Designing a nanobody against an archaeal halobacterial output domain-containing protein

Target sequence: MSQHQDNELEKTPGYTTETELVRRYDRPVKVSDAVTSTVTEAIDQWSELSTSPPLWEFVDADKLDGLFKTKANDDSTFRPSVEFNFQGCRVVVLYGPSIRVIIDRYP

Starting nanobody: QVQLVESGGGLVQAGGSLRLSCGASGTIERFDGMGWYRQASGKQRELVASITNSGSTTYADSVKGRFTISRDNAKNTVYLQMNSLKPEDTAVYYCKASYKDGGISIHYWGQGTQVTVSS

Structure prediction before any mutation:
Amino acid sequence: MSQHQDNELEKTPGYTTETELVRRYDRPVKVSDAVTSTVTEAIDQWSELSTSPPLWEFVDADKLDGLFKTKANDDSTFRPSVEFNFQGCRVVVLYGPSIRVIIDRYP
Amino acid sequence: QVQLVESGGGLVQAGGSLRLSCGASGTIERFDGMGWYRQASGKQRELVASITNSGSTTYADSVKGRFTISRDNAKNTVYLQMNSLKPEDTAVYYCKASYKDGGISIHYWGQGTQVTVSS
Repeated sequence: MSQHQDNELEKTPGYTTETELVRRYDRPVKVSDAVTSTVTEAIDQWSELSTSPPLWEFVDADKLDGLFKTKANDDSTFRPSVEFNFQGCRVVVLYGPSIRVIIDRYP
Repeated sequence: QVQLVESGGGLVQAGGSLRLSCGASGTIERFDGMGWYRQASGKQRELVASITNSGSTTYADSVKGRFTISRDNAKNTVYLQMNSLKPEDTAVYYCKASYKDGGISIHYWGQGTQVTVSS
């Protein structure tokens, strides 16, 4: 588990460094929408990224959202996390009281 | 969907041994990888040991030679044999199981089991 599940990171807004872009989304929000927003920012921030190939060509947005269709009141006891590759970057989704999306430029 | 349940934690004297077990339930027939992480109070969660479905293992340097990971693929169960325990091994131990589907790596975590090693 990465440092990004740390209580300090859960309370801070997103941040961007040369190698990492992190955004936090308050629920309710679809995981796929949070990922889209974060990836769009990464494309704008890092010149090697582009809109082609499209984010959702190789990752099924409905399948991703389906992984997180648990009761909203369920404490985060059985929270899955997911990761996938987008144009060489590692995209990580942490699902908790808020949704955190992390893009690691050079995994 | 998928539930991981750890057992075998507890209080043990330094030099002692514990065996942790983690069983998986749900619709996934077999995970690609399973492993153990731990988190001591005030520290970041760290990998302890992992094992692939083919039996390849990885260990943190701090536990090599003392801890052994194994798995039973038929039962979707992973074990951590912890020998020669030290007070610095005190932590909550979390089970992790992972699989891939359509380019997505999906990671499930257990609730954790407390291991306390007294000096």

The site on this halobacterial output domain-containing protein combines a strand, Ser81 to Phe84, with helical Phe58, Lys63 and Leu67 and nearby loop residues such as Val59, Phe68 and Pro80. The nanobody starts with its CDR3 loop along that strand, Ser105 and His107 making backbone hydrogen bonds with target Glu83 and Ser81. Binder Ile104, Ile106 and Tyr108 rest on hydrophobic residues, and Asp101 forms a salt bridge with target Lys63.

Numbering is sequential along each chain and follows no antibody scheme. Residues belong to the nanobody unless marked as the target's. All structures and binding effects here are computed rather than measured, so they may be mistaken.

1. Gly103Asp + Ser105Ile, both in CDR3, is predicted to boost binding and becomes the working design. Position 103 stays at the fringe of the site, while Ile105 keeps serine's backbone hydrogen bond and contact with target Glu83. The pose shifts: Asp101 and Ile104 gain interactions with target Lys63, and framework Gln3 leaves target Phe78. Beta-branched isoleucine may steady the strand pairing, though either substitution could be responsible.

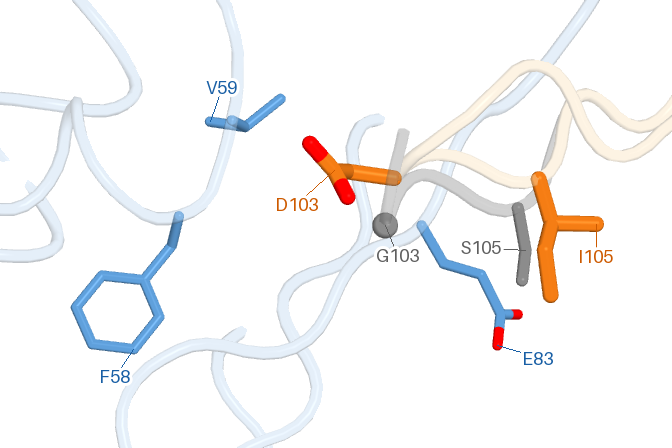
Ser105Ile and Gly103Asp near target Phe58, Val59 and Glu83, with old side chains gray, new ones orange and target residues blue. Here and below, any dashes link polar atoms that lie close in one sampled model; a bond that most other predictions lack is treated as absent in the text.

2. Asp103Phe + Ile105Val leaves computed binding about the same and is not kept. Phe103 settles against target Phe58, which aspartate only grazed. The shorter Val105 holds the backbone bond to target Glu83 but stops packing against it, and the interactions just gained at target Lys63 disappear. The gains and losses may cancel.

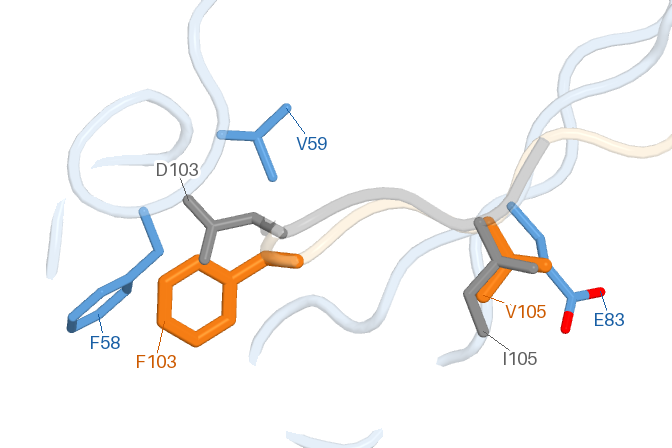
Ile105Val and Asp103Phe beside target Phe58, Val59 and Glu83.

3. Asp101Glu + Tyr108Met scores below the working design. Glu101 preserves the salt bridge to target Lys63 but loses the backbone hydrogen bond, and Met108 finds no lasting partner where tyrosine lay against target Pro80. The pose moves, and Ile104 also parts from that lysine. Keeping the charge at 101 is not enough in this pair.

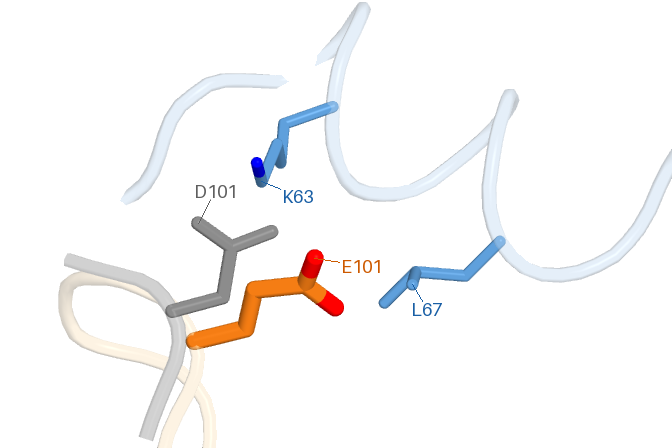
Asp101Glu with target Lys63 and Leu67.

4. Ile104Arg + Ile105Asp + Tyr108Lys is expected to be a far weaker binder. No reliable bound arrangement emerges, so only the old contacts can guide us. Ile104 lay against target Lys63 and Leu67, Ile105 against target Glu83, and Tyr108 against target Pro80. The new side chains would bring charge onto hydrophobic surface and put like charges together at 104 and 105, both plausible penalties.

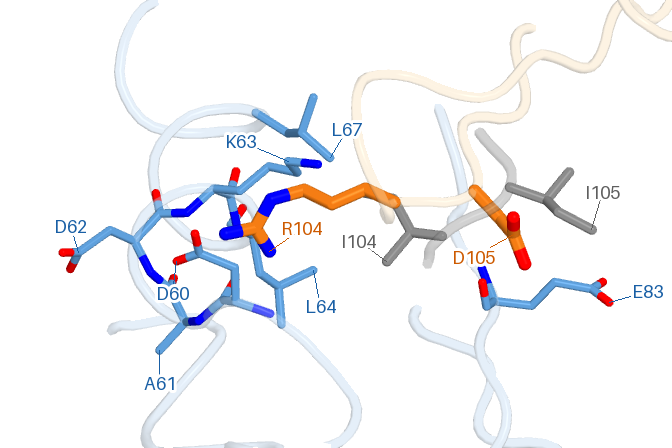
Ile104Arg and Ile105Asp laid onto the earlier pose, with target residues including Lys63, Leu67 and Glu83.

5. With Asp101Trp + Ile106Gln, computed binding goes down. Tryptophan covers target Lys63 and Leu67 but gives up the salt bridge and backbone hydrogen bond. In a shifted pose, Gln106 still meets target Leu67 and also reaches target Pro80, while Ile104 picks up target Leu64. The added contact apparently cannot repay the lost charge pair, the cost of a polar amide in greasy surroundings, or both.

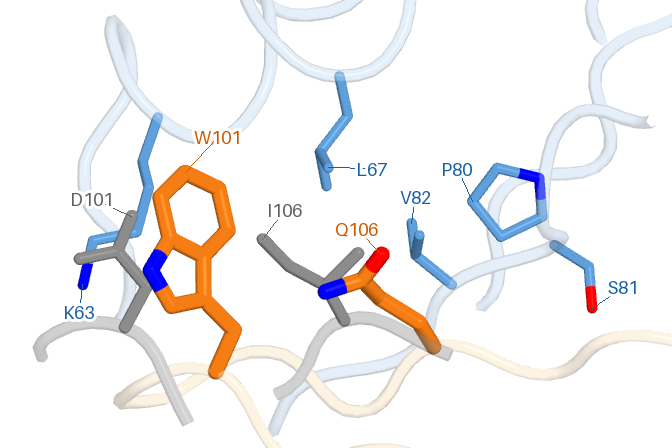
Ile106Gln and Asp101Trp among target Lys63, Leu67, Pro80, Ser81 and Val82.

6. Asp101Gly + Asp103Asn + Ile104Pro is a much poorer predicted binder. Gly101 lets go of target Lys63 altogether. However, Asn103 hydrogen-bonds to the backbone of target Phe58, and Pro104 nestles among target Val59, Lys63, Leu64, Val82 and Phe84, so contacts alone do not explain so large a drop. Besides removing the salt bridge, flexible glycine and restrictive proline together may disfavor the loop's bound shape.

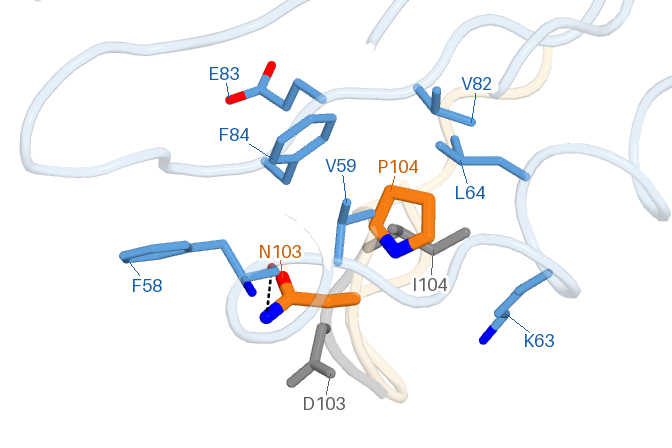
Ile104Pro and Asp103Asn with target residues including Phe58, Val59, Val82 and Phe84.

7. Asp103Glu + Ile104Phe scores about level with the working design, which stays as it is. Glu103 is as peripheral as aspartate. Where Ile104 met target Lys63 and Leu67, the phenyl ring occupies a pocket formed by target Val59, Lys63, Leu64, Val82 and Phe84. An aromatic ring evidently fits, although the broader contact brings no net gain here.

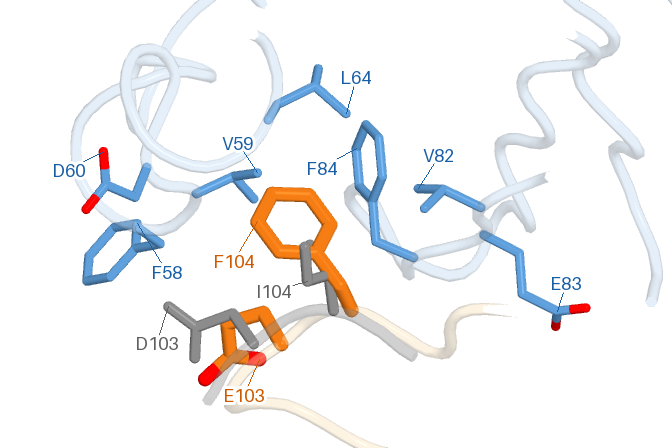
Ile104Phe and Asp103Glu with target residues including Val59, Leu64, Val82 and Phe84.

8. Ile104Tyr + Ile106Leu is expected to be a stronger binder, and both substitutions carry forward. Tyr104 fills the same pocket as phenylalanine and adds a hydrogen bond to the backbone of target Asp60. Leu106 keeps target Leu67 and extends to target Phe68. As the pose adjusts, Tyr108 moves from target Pro80 to Phe68, framework Tyr94 meets target Thr77, and Asp101 loses its backbone hydrogen bond. The tyrosine hydroxyl and the leucine's different branching are both credible sources of the gain.

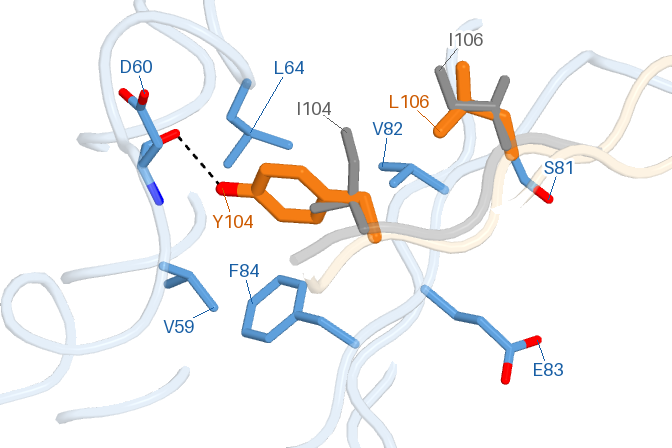
Ile104Tyr and Ile106Leu with target residues including Val59, Asp60, Val82 and Phe84.

9. With Ser56Arg + Lys100Ile + Asp103Pro, computed binding goes up, giving a new working design. Neither position 56 in CDR2 nor 100 in CDR3 consistently touches the target, before or after. Pro103 only skims target Glu83 and Phe84, whereas aspartate had come to rest on target Val59, and Tyr104 loses target Leu64. The contacts do not account for the improvement, though proline might help preshape the loop.

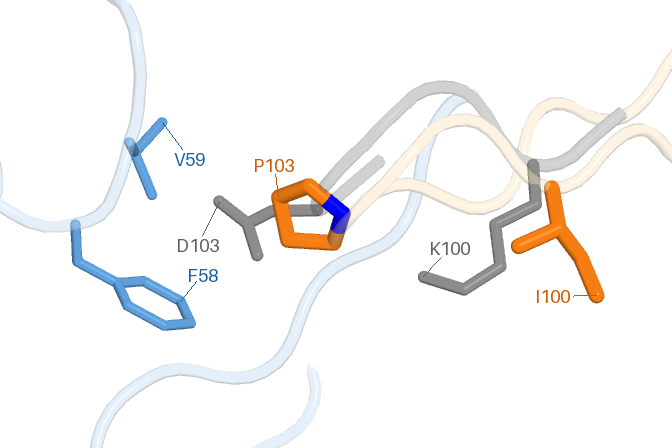
Asp103Pro and Lys100Ile with target Phe58 and Val59.

10. Ile28Thr + Phe31Met + Gly33Glu scores above the working design and replaces it. All three positions lie in CDR1, and none has a persistent target contact with either side chain. Any benefit is presumably indirect, perhaps through the way CDR1 supports the neighboring CDR3, and it cannot be assigned to one substitution.

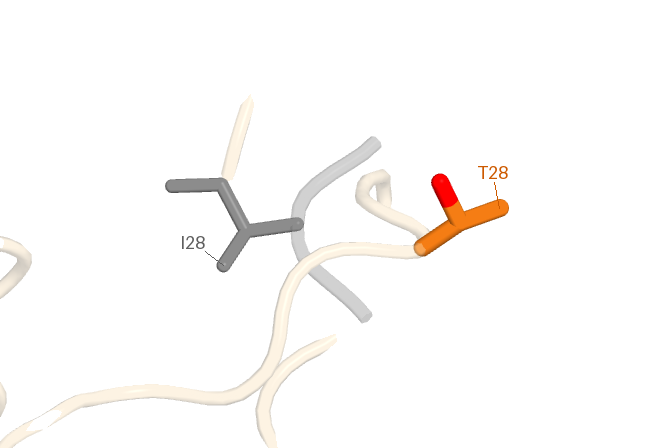
Ile28Thr, with no target residue near enough to draw.

11. Asp101Glu + Tyr108Leu is predicted to diminish binding. Glu101 retains the salt bridge to target Lys63, Leu108 takes over tyrosine's contact with target Phe68, and Leu106 gains target Val82, so no lost partner explains it. The longer acid may cost more to hold in place, or leucine may match the target's phenyl ring less well than another aromatic does.

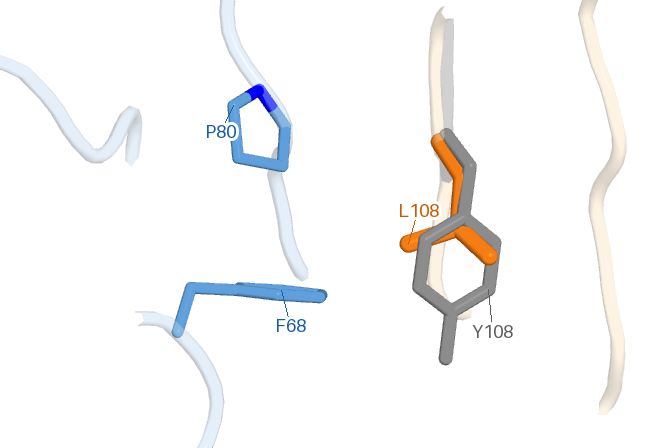
Tyr108Leu beside target Phe68 and Pro80.

12. Tyr104Glu + His107Thr scores far below the working design, and its placement on the target becomes uncertain. Glutamate would put a charge into the largely hydrophobic pocket that tyrosine filled. His107 paired its backbone with target Ser81 and also hydrogen-bonded to target Glu83, which the shorter threonine might not reach. Either change could contribute.

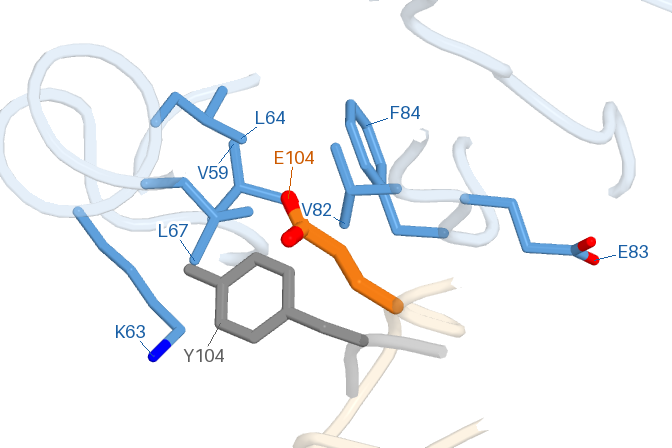
Tyr104Glu laid onto the earlier pose, with target residues including Val59, Lys63, Val82 and Phe84.

13. Asp101Tyr + Tyr108Asn is a poorer predicted binder. Like tryptophan in step 5, Tyr101 trades the salt bridge for contact with target Lys63 and Leu67. Asn108 merely brushes target Pro80, and both it and Leu106 are now off target Phe68. Fresh CDR3 contacts with target Val59, Leu64 and Val82 seem insufficient to offset uncovering that ring and losing the charge pair.

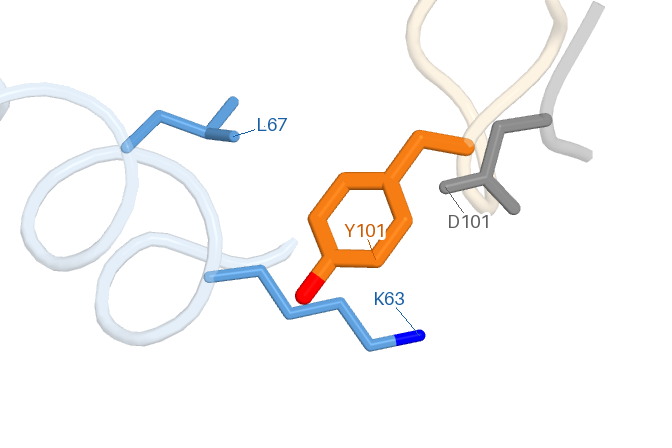
Asp101Tyr with target Lys63 and Leu67.

14. With Asp101Gly + Ile105Asp + Leu106Pro, computed binding goes down sharply, and no dependable complex is modelled. Glycine removes the acid paired with target Lys63, while Asp105 would face the like-charged target Glu83. Proline replaces the leucine that covered target Leu67 and Phe68, and it probably distorts the backbone between the strand-pairing residues 105 and 107.

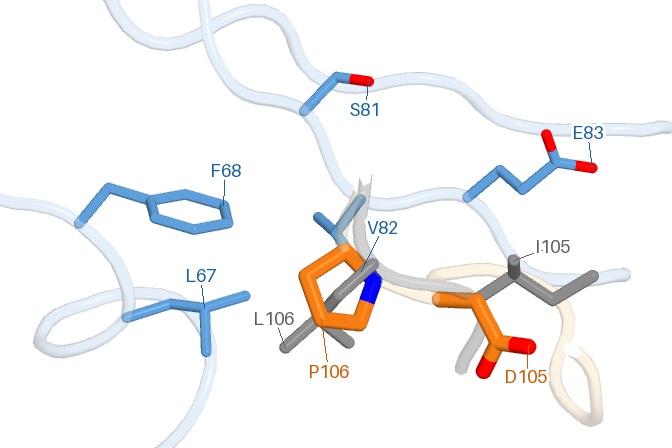
Leu106Pro and Ile105Asp laid onto the earlier pose, with target Leu67, Phe68, Ser81, Val82 and Glu83.

15. Thr58Lys + Tyr104Leu + Ile105Thr leaves predicted binding essentially unchanged and is not adopted. Binder position 58, in CDR2, stays clear of the interface. Leu104 lacks the hydrogen bond to target Asp60 but lies against target Leu64, Val82 and Phe84. Thr105 keeps the backbone bond to target Glu83, with His107 taking over the packing there, and Leu106 gains target Val82. This suggests that an aliphatic side chain can serve at 104, and a neutral polar one at 105.

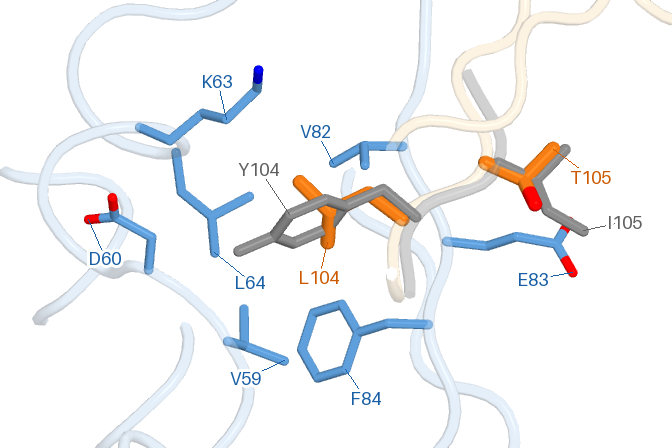
Tyr104Leu and Ile105Thr with target residues including Asp60, Leu64, Val82, Glu83 and Phe84.

16. Asp101Asn + Leu106Phe is expected to be a weaker binder. Asparagine is about aspartate's size but neutral, and the salt bridge to target Lys63 fades to a glancing contact. Phe106 keeps target Leu67 while exchanging target Phe68 for Lys63 and Val82. The missing charge is a likely cost, though the bulkier ring may also fit less well.

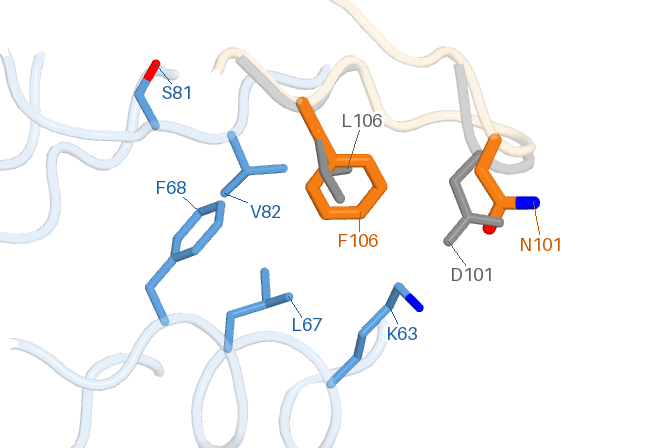
Leu106Phe and Asp101Asn among target Lys63, Leu67, Phe68, Ser81 and Val82.

17. Asp101Asn + Pro103Asp scores below the working design. Asn101 again hardly engages target Lys63, position 103 remains marginal, and Leu106 adds target Val82. Read alongside step 16, this points toward the salt bridge, but giving up proline's rigidity could matter as well.

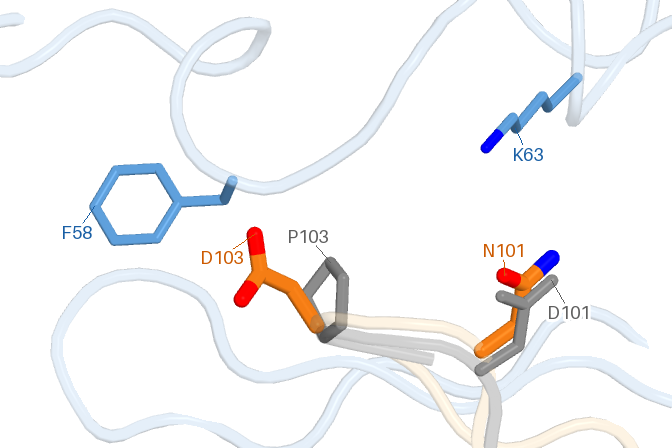
Pro103Asp and Asp101Asn with target Phe58 and Lys63.

18. Tyr104Asn + Leu106Ala is predicted to diminish binding greatly, leaving no trustworthy pose. Small, polar asparagine would do little to fill the pocket around target Val59, Val82 and Phe84, and alanine is probably too short to span target Leu67 and Phe68. Together they remove much of the interface's hydrophobic center.

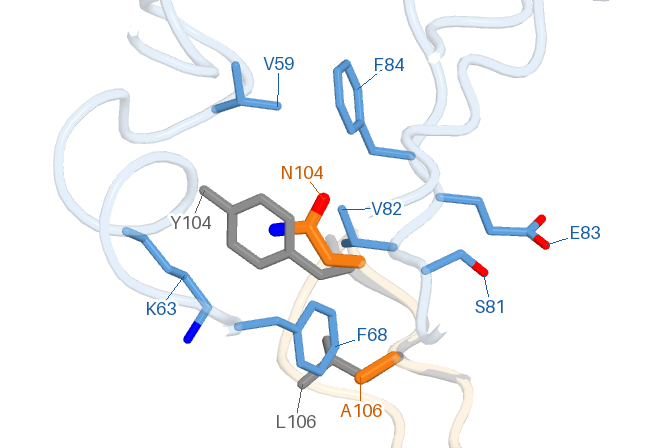
Tyr104Asn and Leu106Ala laid onto the earlier pose, with target residues including Val59, Phe68, Val82 and Phe84.

The best design overall is the one from step 10, a far better predicted binder than the start, with a confidently modelled interface. It carries Ile28Thr + Phe31Met + Gly33Glu + Ser56Arg + Lys100Ile + Gly103Pro + Ile104Tyr + Ser105Ile + Ile106Leu.

Final nanobody: QVQLVESGGGLVQAGGSLRLSCGASGTTERMDEMGWYRQASGKQRELVASITNSGRTTYADSVKGRFTISRDNAKNTVYLQMNSLKPEDTAVYYCKASYIDGPYILHYWGQGTQVTVSS

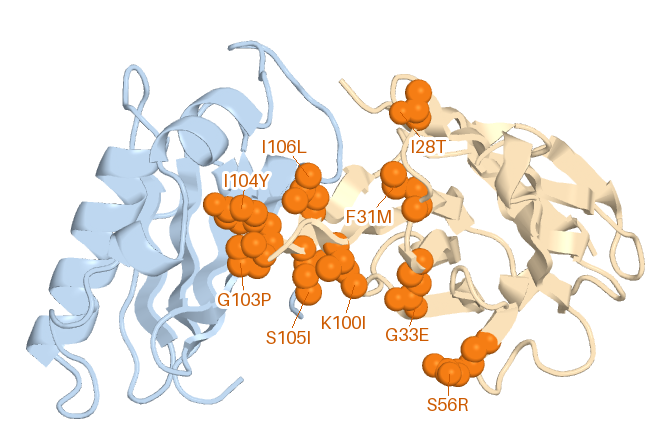
The whole final complex, with the target pale blue, the binder pale orange and side chains that differ from the start as orange spheres.

The predictions favor a CDR3 that pairs its backbone with target Ser81 and Glu83 through positions 107 and 105, with hydrophobic side chains anchoring it alongside. Position 104 suits a large residue for the pocket at target Val59, Val82 and Phe84. Tyrosine adds a hydrogen bond to target Asp60, although phenylalanine and leucine appear tolerated. Leucine at 106 and tyrosine at 108 cover the patch at target Leu67 and Phe68. Position 105 accepts uncharged, beta-branched residues, and histidine at 107 offers a hydrogen bond to target Glu83.

Aspartate is favored at 101, opposite target Lys63: every variant that replaces it scores lower, though always with other substitutions present. Position 103 is peripheral and accommodates proline. The framework completes the modelled interface, with Arg45, Tyr94, Trp109 and Gln111 against the target's Ser76 to Phe78 loop and Gln39 against target Gln5.

Judging from these combined substitutions, the things to avoid are charged or small polar residues at 104, aspartate at 105, proline at 104 or 106, a small or polar residue at 106, and the loss of Asp101 or Tyr108.